Interviewer: The target is the YHS domain-containing protein from Rhodobacterales.
Target sequence: MLTRRLLLAGLAAGVPAALLLKGQPAHAAEPEVFLRDGLAANGHDPVAYFTEGKAVEGRAEHALVWKDVEWRFSSEANRATFEADPEAYAPQYGGYCAYAVSQGYTASTDPRAWSIHEGRLYLNYNRAVRALWARDIPGRIRSADENWPSVLQG
The starting binder, a 79-residue minibinder and the first baseline, is this.
Starting sequence: MSREELKEVLKRKLREKFEERGFNYLSEALLKDVADEFIAEILEEVAEEYRRRGERIPAGFIEFYFSVLREERKKLMKQ

The predicted pose of the binder on its target:
Amino acid sequence: MLTRRLLLAGLAAGVPAALLLKGQPAHAAEPEVFLRDGLAANGHDPVAYFTEGKAVEGRAEHALVWKDVEWRFSSEANRATFEADPEAYAPQYGGYCAYAVSQGYTASTDPRAWSIHEGRLYLNYNRAVRALWARDIPGRIRSADENWPSVLQG
Amino acid sequence: MSREELKEVLKRKLREKFEERGFNYLSEALLKDVADEFIAEILEEVAEEYRRRGERIPAGFIEFYFSVLREERKKLMKQ
Repeated sequence: MLTRRLLLAGLAAGVPAALLLKGQPAHAAEPEVFLRDGLAANGHDPVAYFTEGKAVEGRAEHALVWKDVEWRFSSEANRATFEADPEAYAPQYGGYCAYAVSQGYTASTDPRAWSIHEGRLYLNYNRAVRALWARDIPGRIRSADENWPSVLQG
Repeated sequence: MSREELKEVLKRKLREKFEERGFNYLSEALLKDVADEFIAEILEEVAEEYRRRGERIPAGFIEFYFSVLREERKKLMKQ
């Protein structure tokens, strides 16, 4: 008899009664938060976008875990600000490219390709894609809201 | 659509955009400036093709587009 773990995770190859291990099916869900090197937002401070109007790298000394991911901040004050209300500062759509989500898929983001629109932070793959997103911000937000979070299923 | 099919579609659309505007396809400087202008048209057209087929657009589609663009730019620089 297969163990509960082997049945839930399956074998890496996906045997019939032994379901595939976590993430082995071709349509395994993507993480809710975009990660690179174990960090949300490429290790950049989400609060600083609002307070300084630019991409600012966070520091390991000012960090917290939210949604099972490490977030870094450039100051203790910013870490505390985020901790008090993460949803107010976290990039929309887990920090995946807002344009891509609007179109029904995911893409990575560049911390320097950012926008604040109506008090919310959006990231894009790069500046060219941000310009594409900006051609119809309300429409692309509406579509992305409809696609999120189901877009993570592949 | 397979990744190989997608690659050929992206290459074809890029050529078409250059030809429509009369750009010298061998001009590396113009290619850099113009190819980024085409991004909206090409990405939207290909996404529409996926939707028309009833297929999900794959994760990493934008990354793949820029990898194809980079590859085509390199080929033009060698000519």
Every structure and binding effect discussed here is computed; none of these binders has been made or measured in a laboratory.

Interviewer: The first variant carries I39A and L43M, both in the binder's helix 2. Does the pair compromise binding relative to the baseline?

Designer: Yes, it is predicted to compromise it, so the starting design stays the baseline. Ile39 only grazes the target's Ala128 and Val129, and Ala39 has no lasting contact. Leu43 lightly meets Tyr99 and Leu132, whereas Met43 settles against Tyr99. A backbone hydrogen bond between the binder's Gly60 and the target's Thr106 also disappears. Alanine's smaller side chain probably covers less nonpolar surface, but the two replacements aren't separated.

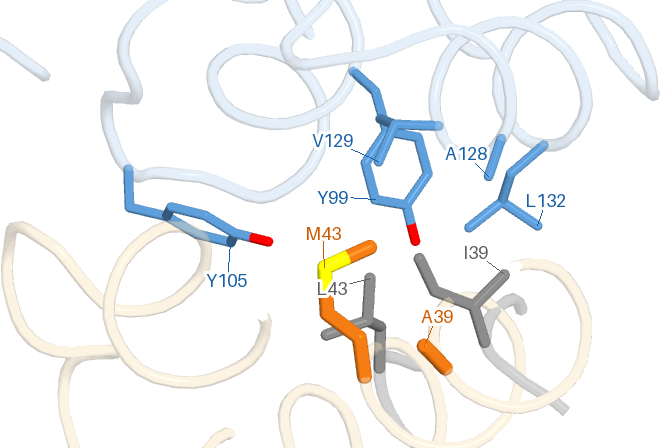
I39A and L43M near target residues Tyr99, Ala128, Val129 and Leu132, with the old side chains gray, the new ones orange and the target's residues blue. Each close-up shows one of several predicted models, with close polar atoms joined by dashes; the description keeps to bonds found in a majority of the models.

Interviewer: Next come R56E and I57M in the loop before helix 3, with F61H at the start of that helix. True or false: the binder no longer binds the target as well as the baseline?

Designer: True; it is predicted to bind far less well, and the baseline is unchanged. In the baseline, Arg56 lies against the target's Gly154 and its side chain hydrogen-bonds to that residue's backbone, while Ile57 and Phe61 both rest on Tyr105. The model can't place the variant reliably, so its new contacts can't be read. Glu56 reverses a charge and His61 is more polar than phenylalanine; either may hurt, but the blame can't be divided.

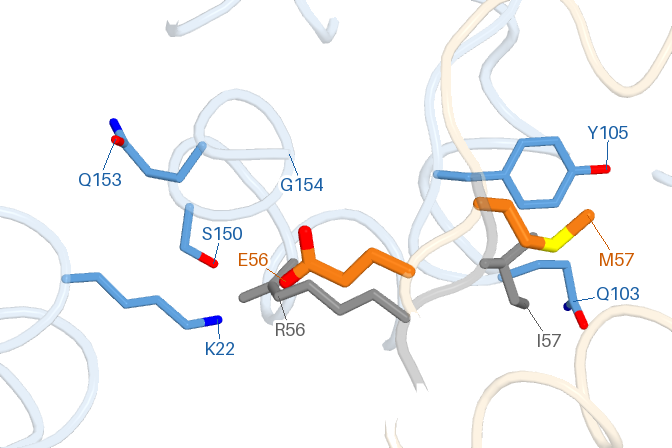
R56E, I57M and F61H, with target residues Tyr105, Gln153 and Gly154 among those drawn.

Interviewer: Now R56K in the same loop, together with I62M in helix 3. Does this reduce the binder's affinity for the target?

Designer: No, predicted affinity increases, and this variant becomes the baseline. Lys56 still lies against Gly154 but lacks arginine's hydrogen bond there. Met62 keeps all four of isoleucine's neighbors on the target: Tyr105, Ala107, Tyr125 and Val129. The Gly60 bond to Thr106 is lost, evidently without spoiling the result. Both replacements conserve character, one positive and one nonpolar, which may be why they are tolerated; the contacts don't show where the gain comes from.

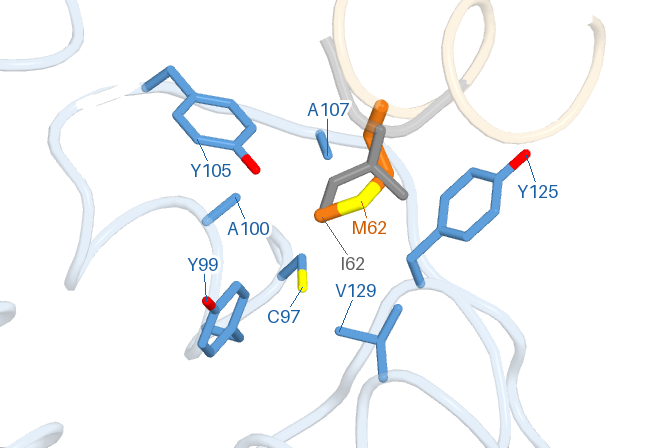
I62M beside target residues Tyr105, Ala107, Tyr125 and Val129.

Interviewer: Would it be possible for you to tell me how binding shifts, if at all, with I39Q, K56Y and I57L?

Designer: It shifts sharply downward in the predictions, so the baseline holds. There, Ile39 in helix 2 touches the target's Leu132, Lys56 meets Gly154 and Ile57 meets Tyr105. The variant has no dependable modelled placement. Gln39 puts a polar group where a nonpolar one faced leucine, and Tyr56 gives up a positive charge. Either could contribute, but the trio doesn't say which matters.

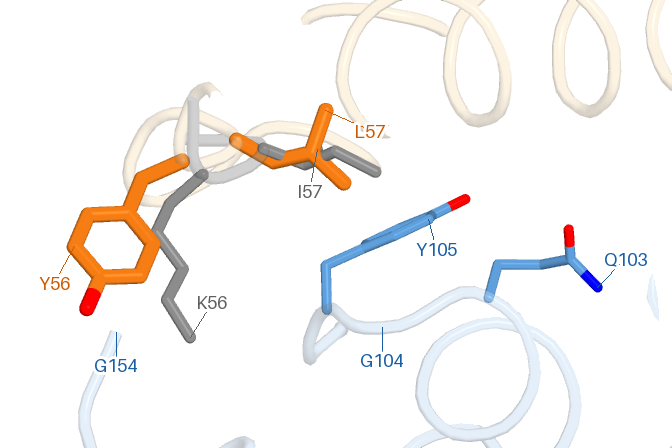
K56Y and I57L, with the variant laid onto the earlier design's pose, near target residues Gln103, Gly104, Tyr105 and Gly154.

Interviewer: L30E in helix 2 and A59P in the loop before helix 3 come next. Does that combination compromise binding relative to the baseline?

Designer: No, it is expected to match it, and the baseline isn't replaced. Neither position has a lasting contact with the target before or after. That probably explains the flat result, even though one replacement adds a negative charge and the other a proline.

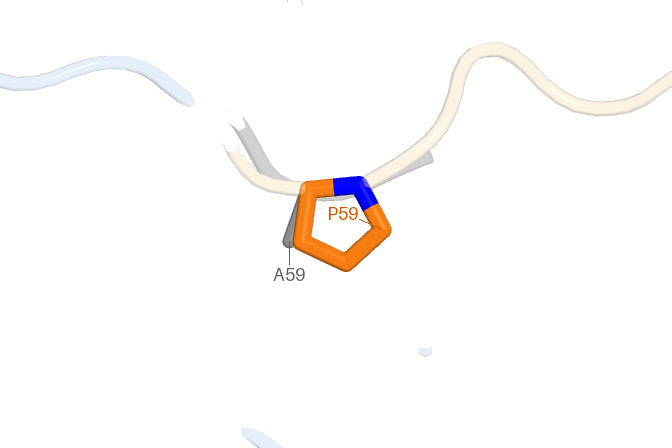
A59P in the binder's loop, with no target residue close enough to be drawn.

Interviewer: Consider E44T in helix 2 with M62F in helix 3. True or false: the binder no longer binds as well as the baseline?

Designer: True; predicted binding is far weaker, and the baseline stands. Glu44 forms a salt bridge with the target's Arg140, and Met62 sits among Tyr105, Ala107, Tyr125 and Val129. The variant can't be placed with confidence. Threonine has no charge to offer Arg140, a likely cost, though the bulkier, aromatic Phe62 may matter as well.

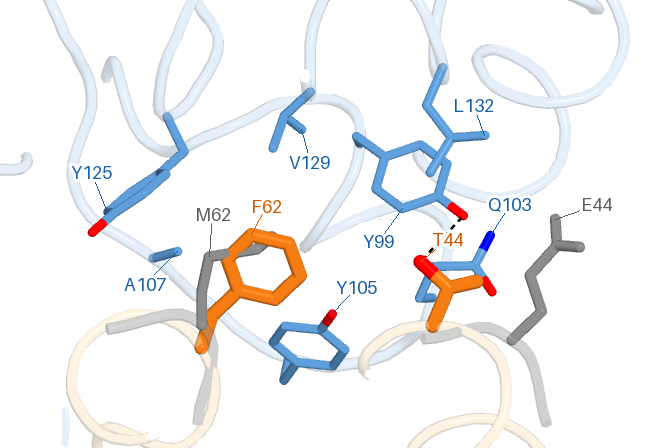
E44T and M62F, with target residues Tyr105, Ala107, Tyr125 and Val129 among those drawn.

Interviewer: The next variant has L26E in a loop, plus R73A and K78R toward the end of helix 3. Does it reduce the binder's affinity for the target?

Designer: No, affinity is predicted to rise, and all three replacements enter the baseline. None of these residues has a lasting contact with the target, before or after. The binder does settle differently, and its unchanged Arg51 gains a hydrogen bond to the target's Gln103. That bond may help, but the contacts don't reveal which replacement brings it about.

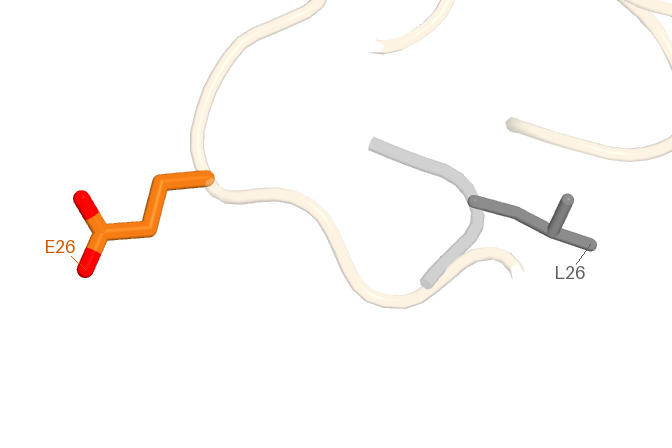
L26E, with the old binder laid onto the new pose and no target residue close enough to be drawn.

Interviewer: How does binding shift, if at all, with M1E at the binder's start and L6Q in helix 1?

Designer: It doesn't shift noticeably in the predictions, so the baseline is kept. Met1 rests on the target's Ala18, while Glu1 only skims Lys22. Leu6 lies against Leu19, Leu20 and Leu21; Gln6 instead hydrogen-bonds through its side chain to the backbone of Leu20. A polar contact may be making up for the lost nonpolar ones.

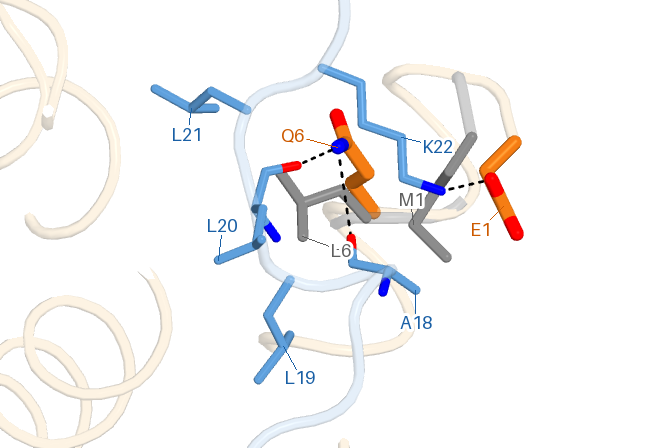
M1E and L6Q near target residues Ala18, Leu19, Leu20, Leu21 and Lys22.

Interviewer: Now M1D, again at the start, with D36Y and E45L in helix 2. Does this set compromise binding relative to the baseline?

Designer: Yes, severely, according to the predictions, and the baseline remains. Asp1 loses Met1's contact with Ala18, and Leu45 loses Glu45's contact with the target's Val15. Asp36 is only loosely near Asn126 and Ala128, while Tyr36 presses on Ala128. The binder moves, and Met62 picks up Tyr99. New contacts clearly don't guarantee a better prediction, and these don't explain so large a drop.

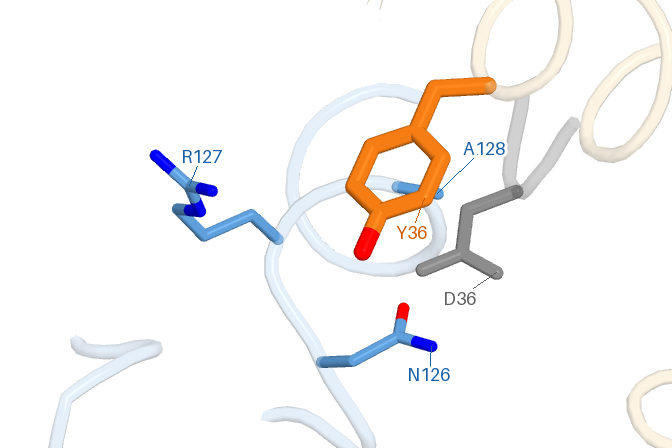
D36Y near target residues Asn126, Arg127 and Ala128.

Interviewer: I57T in the loop and F66N in helix 3 are next. True or false: the binder no longer binds as well as the baseline?

Designer: True; it is modelled as binding far less well, and the baseline stays put. Ile57 sits firmly on the target's Tyr105, but Thr57 has only a slight contact. Phe66 covers Tyr125, Asn126 and Val129, of which Asn66 keeps only Tyr125. Lys56 gains a hydrogen bond to the backbone of Gly154, yet the result is still poor. Both new side chains are smaller and more polar, a likely handicap against this largely nonpolar patch.

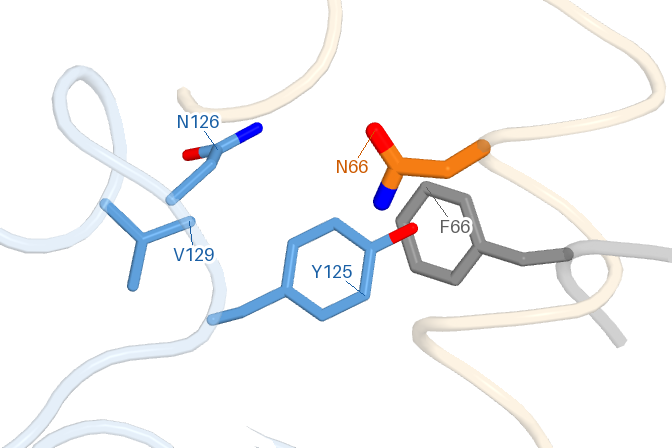
F66N near target residues Tyr125, Asn126 and Val129.

Interviewer: What about K13R in helix 1 with F61Q in helix 3: does it reduce the binder's affinity for the target?

Designer: Yes, predicted affinity falls steeply, and the baseline is retained. Lys13 touches the target's Leu19 and Phe61 rests on Tyr105, but the variant's own placement is too uncertain to read. K13R preserves the charge, whereas F61Q swaps an aromatic ring for a polar chain. The second looks the likelier problem, though nothing here tests it alone.

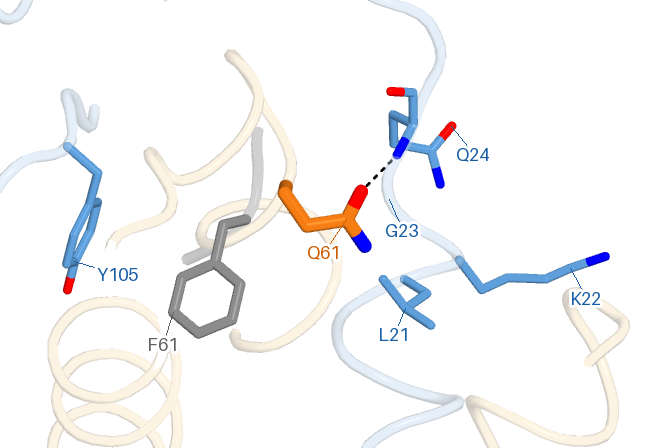
F61Q, with target residues Leu21, Lys22 and Tyr105 among those drawn.

Interviewer: And how does binding shift, if at all, with F61L and F66L, both in helix 3?

Designer: It shifts far downward in the predictions, leaving the baseline as it was. Leu61 leaves Tyr105 for Leu21, and Leu66 keeps Tyr125 but loses Asn126 and Val129. As the binder moves, Glu44 loses its salt bridge with Arg140, and Met62 loses Ala107 and Tyr125. New contacts by Val9, Asp36 and Leu43 don't compensate. Leucine is nonpolar but smaller than phenylalanine and has no ring, so size or aromaticity probably matters at one or both positions.

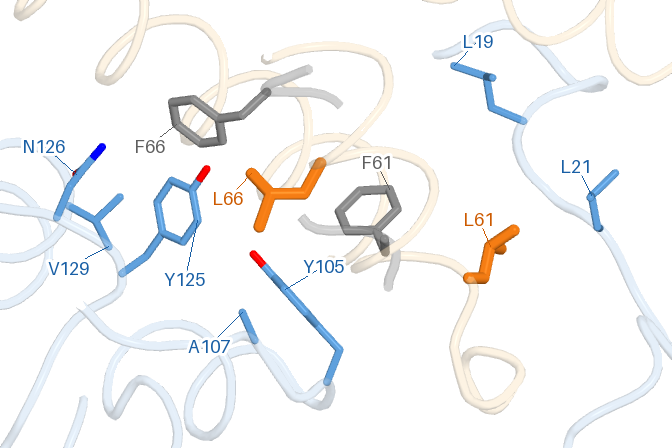
F61L and F66L, with target residues Leu21, Tyr105, Tyr125, Asn126 and Val129 among those drawn.

Interviewer: L43F, in helix 2, is tried alone. Does it compromise binding relative to the baseline?

Designer: Yes, it is predicted to bind less well, so Leu43 stays. Neither leucine nor phenylalanine has a lasting contact with the target here, though the binder's position changes. The larger ring may disturb how the helix sits, but the contacts don't settle it.

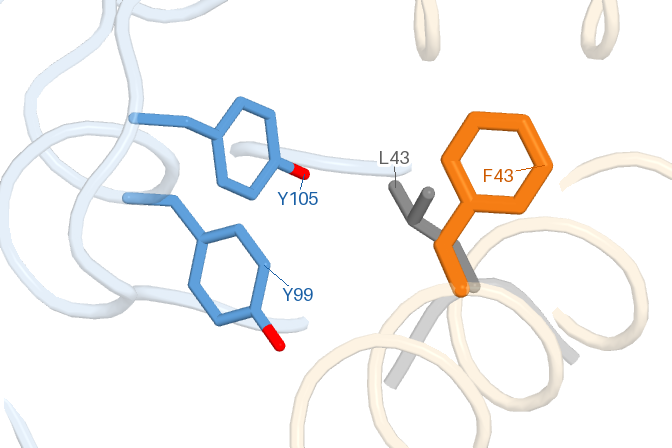
L43F, with target residues Tyr99 and Tyr105 drawn.

Interviewer: The next variant combines K17Q in helix 1, Y50F in helix 2 and F66L in helix 3. True or false: it no longer binds as well as the baseline?

Designer: True; predicted binding is much weaker, and the baseline carries on. Position 17 has no lasting contact either way. Tyr50 lies on the target's Leu20 and its side chain hydrogen-bonds to the backbone of Leu21; Phe50, which has no hydroxyl, loses both. Leu66 again keeps only Tyr125. Glu63 also loses its hydrogen bond to Ser108 and its contact with Tyr125. Losses at 50 and 66 probably both count, but they come as a package.

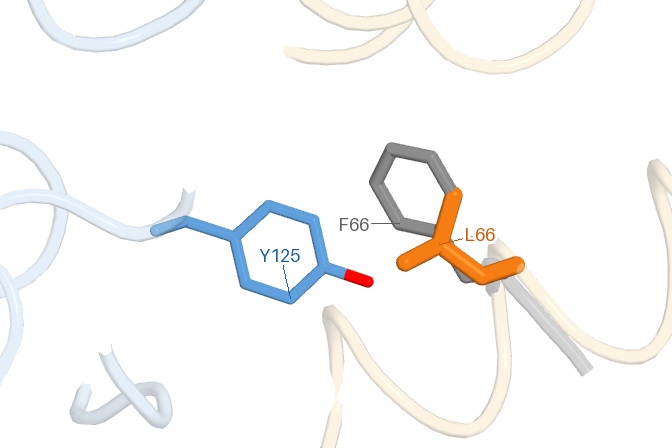
F66L near target residue Tyr125, with the old binder laid onto the new pose.

Interviewer: R3E, in helix 1, is another single replacement. Does it reduce the binder's affinity for the target?

Designer: No, affinity is predicted to increase, and Glu3 joins the baseline. Neither arginine nor glutamate has a lasting contact with the target. The charge reverses and the binder's position changes, but the contacts give no clear reason for the gain.

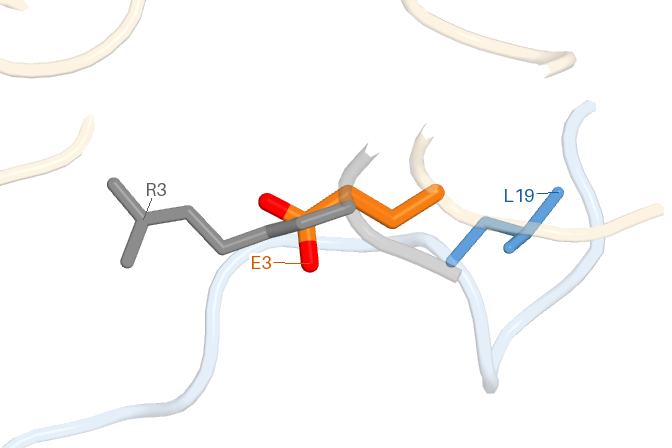
R3E near target residue Leu19, with the old binder laid onto the new pose.

Interviewer: How does binding shift, if at all, with E16L in helix 1 and I57P in the loop?

Designer: It shifts upward in the predictions, and both replacements are carried forward. Glu16 has only a faint contact with the target's Leu7, which Leu16 lacks. Pro57 still rests on Tyr105, and its backbone hydrogen-bonds to the target's His27. Met1, Leu6 and Val9 also regain contacts around Ala18, Leu19 and Leu21. Proline's nonpolar surface plausibly suits Tyr105, but the pair doesn't show which replacement helps.

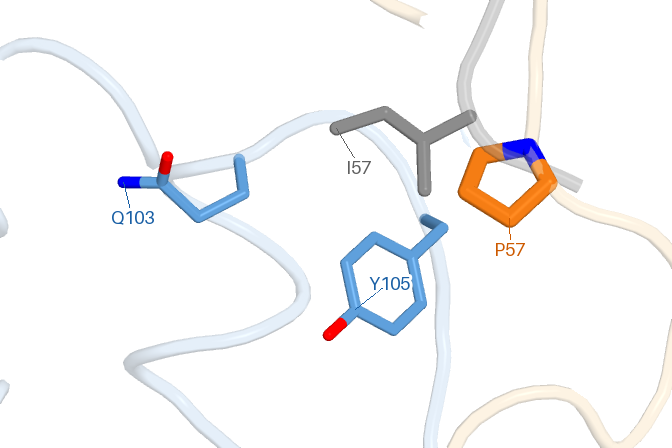
I57P near target residues Gln103 and Tyr105.

Interviewer: Next, Y25F in a loop and L69G in helix 3. Does the pair compromise binding relative to the baseline?

Designer: No, it is a predicted improvement, and it becomes the baseline. Neither residue has a lasting contact with the target before or after. Elsewhere, Glu44 gains a salt bridge with Arg135 and Met62 reaches Cys97, while Met1 and Leu6 lose contacts around Ala18, Leu19 and Leu21. The extra salt bridge may help, but the cause isn't isolated.

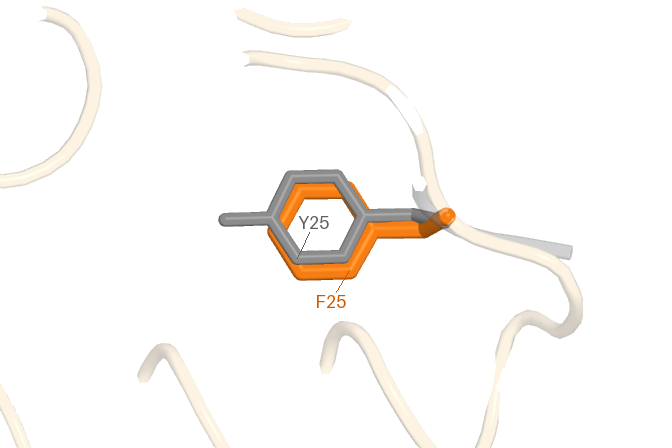
Y25F in the binder's loop, with no target residue close enough to be drawn.

Interviewer: Which design is the overall best, then?

Designer: The one with Y25F and L69G added to everything carried forward. It is predicted to bind far better than the starting design.
Final sequence: MSEEELKEVLKRKLRLKFEERGFNFESEALLKDVADEFIAEILEEVAEEYRRRGEKPPAGFMEFYFSVGREEAKKLMRQ

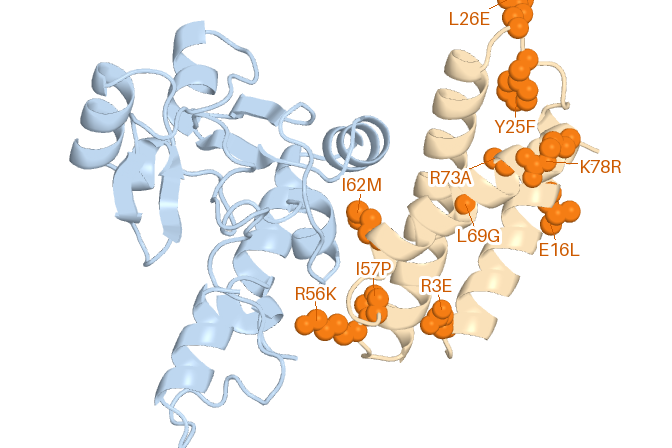
The whole final complex, with the target pale blue, the binder pale orange and the side chains that differ from the start shown as orange spheres.

Interviewer: What does this target want from a binder?

Designer: The predictions favor a nonpolar face on helix 3, with charged or polar groups around it. Phe61 covers the target's Tyr105, and Phe66 covers Tyr125, Asn126 and Val129. Histidine, glutamine and leucine at 61, and asparagine and leucine at 66, appear only in variants that fare much worse, always with other replacements, so keeping both phenylalanines is sensible rather than proven. Position 62 suits a nonpolar chain such as methionine, which reaches Cys97, Tyr105, Ala107, Tyr125 and Val129; phenylalanine there is doubtful.

Around that face, Glu44 pairs with Arg135 and Arg140, so a negative charge is favored. Glu63, never varied, hydrogen-bonds to Ser108, and Arg51, also never varied, to Gln103. Position 56 seems to want a positive charge: the final Lys56 reaches the backbones of Val151 and Gln153, while glutamate and tyrosine appear only in poor combinations. At 57, proline keeps the contact with Tyr105 and appears in a favorable pair; methionine, leucine and threonine appear only in unfavorable sets.

In helix 2, Ala40 fits against Ala128 and Leu132. Leu43 is best left alone, since phenylalanine hurts the prediction even by itself. Contacts with the target's Ala18 to Leu21 come and go, and the best design gives some up, so they look like a weaker foundation. Finally, residues away from the interface still deserve attention: R3E alone improves the prediction without any lasting contact.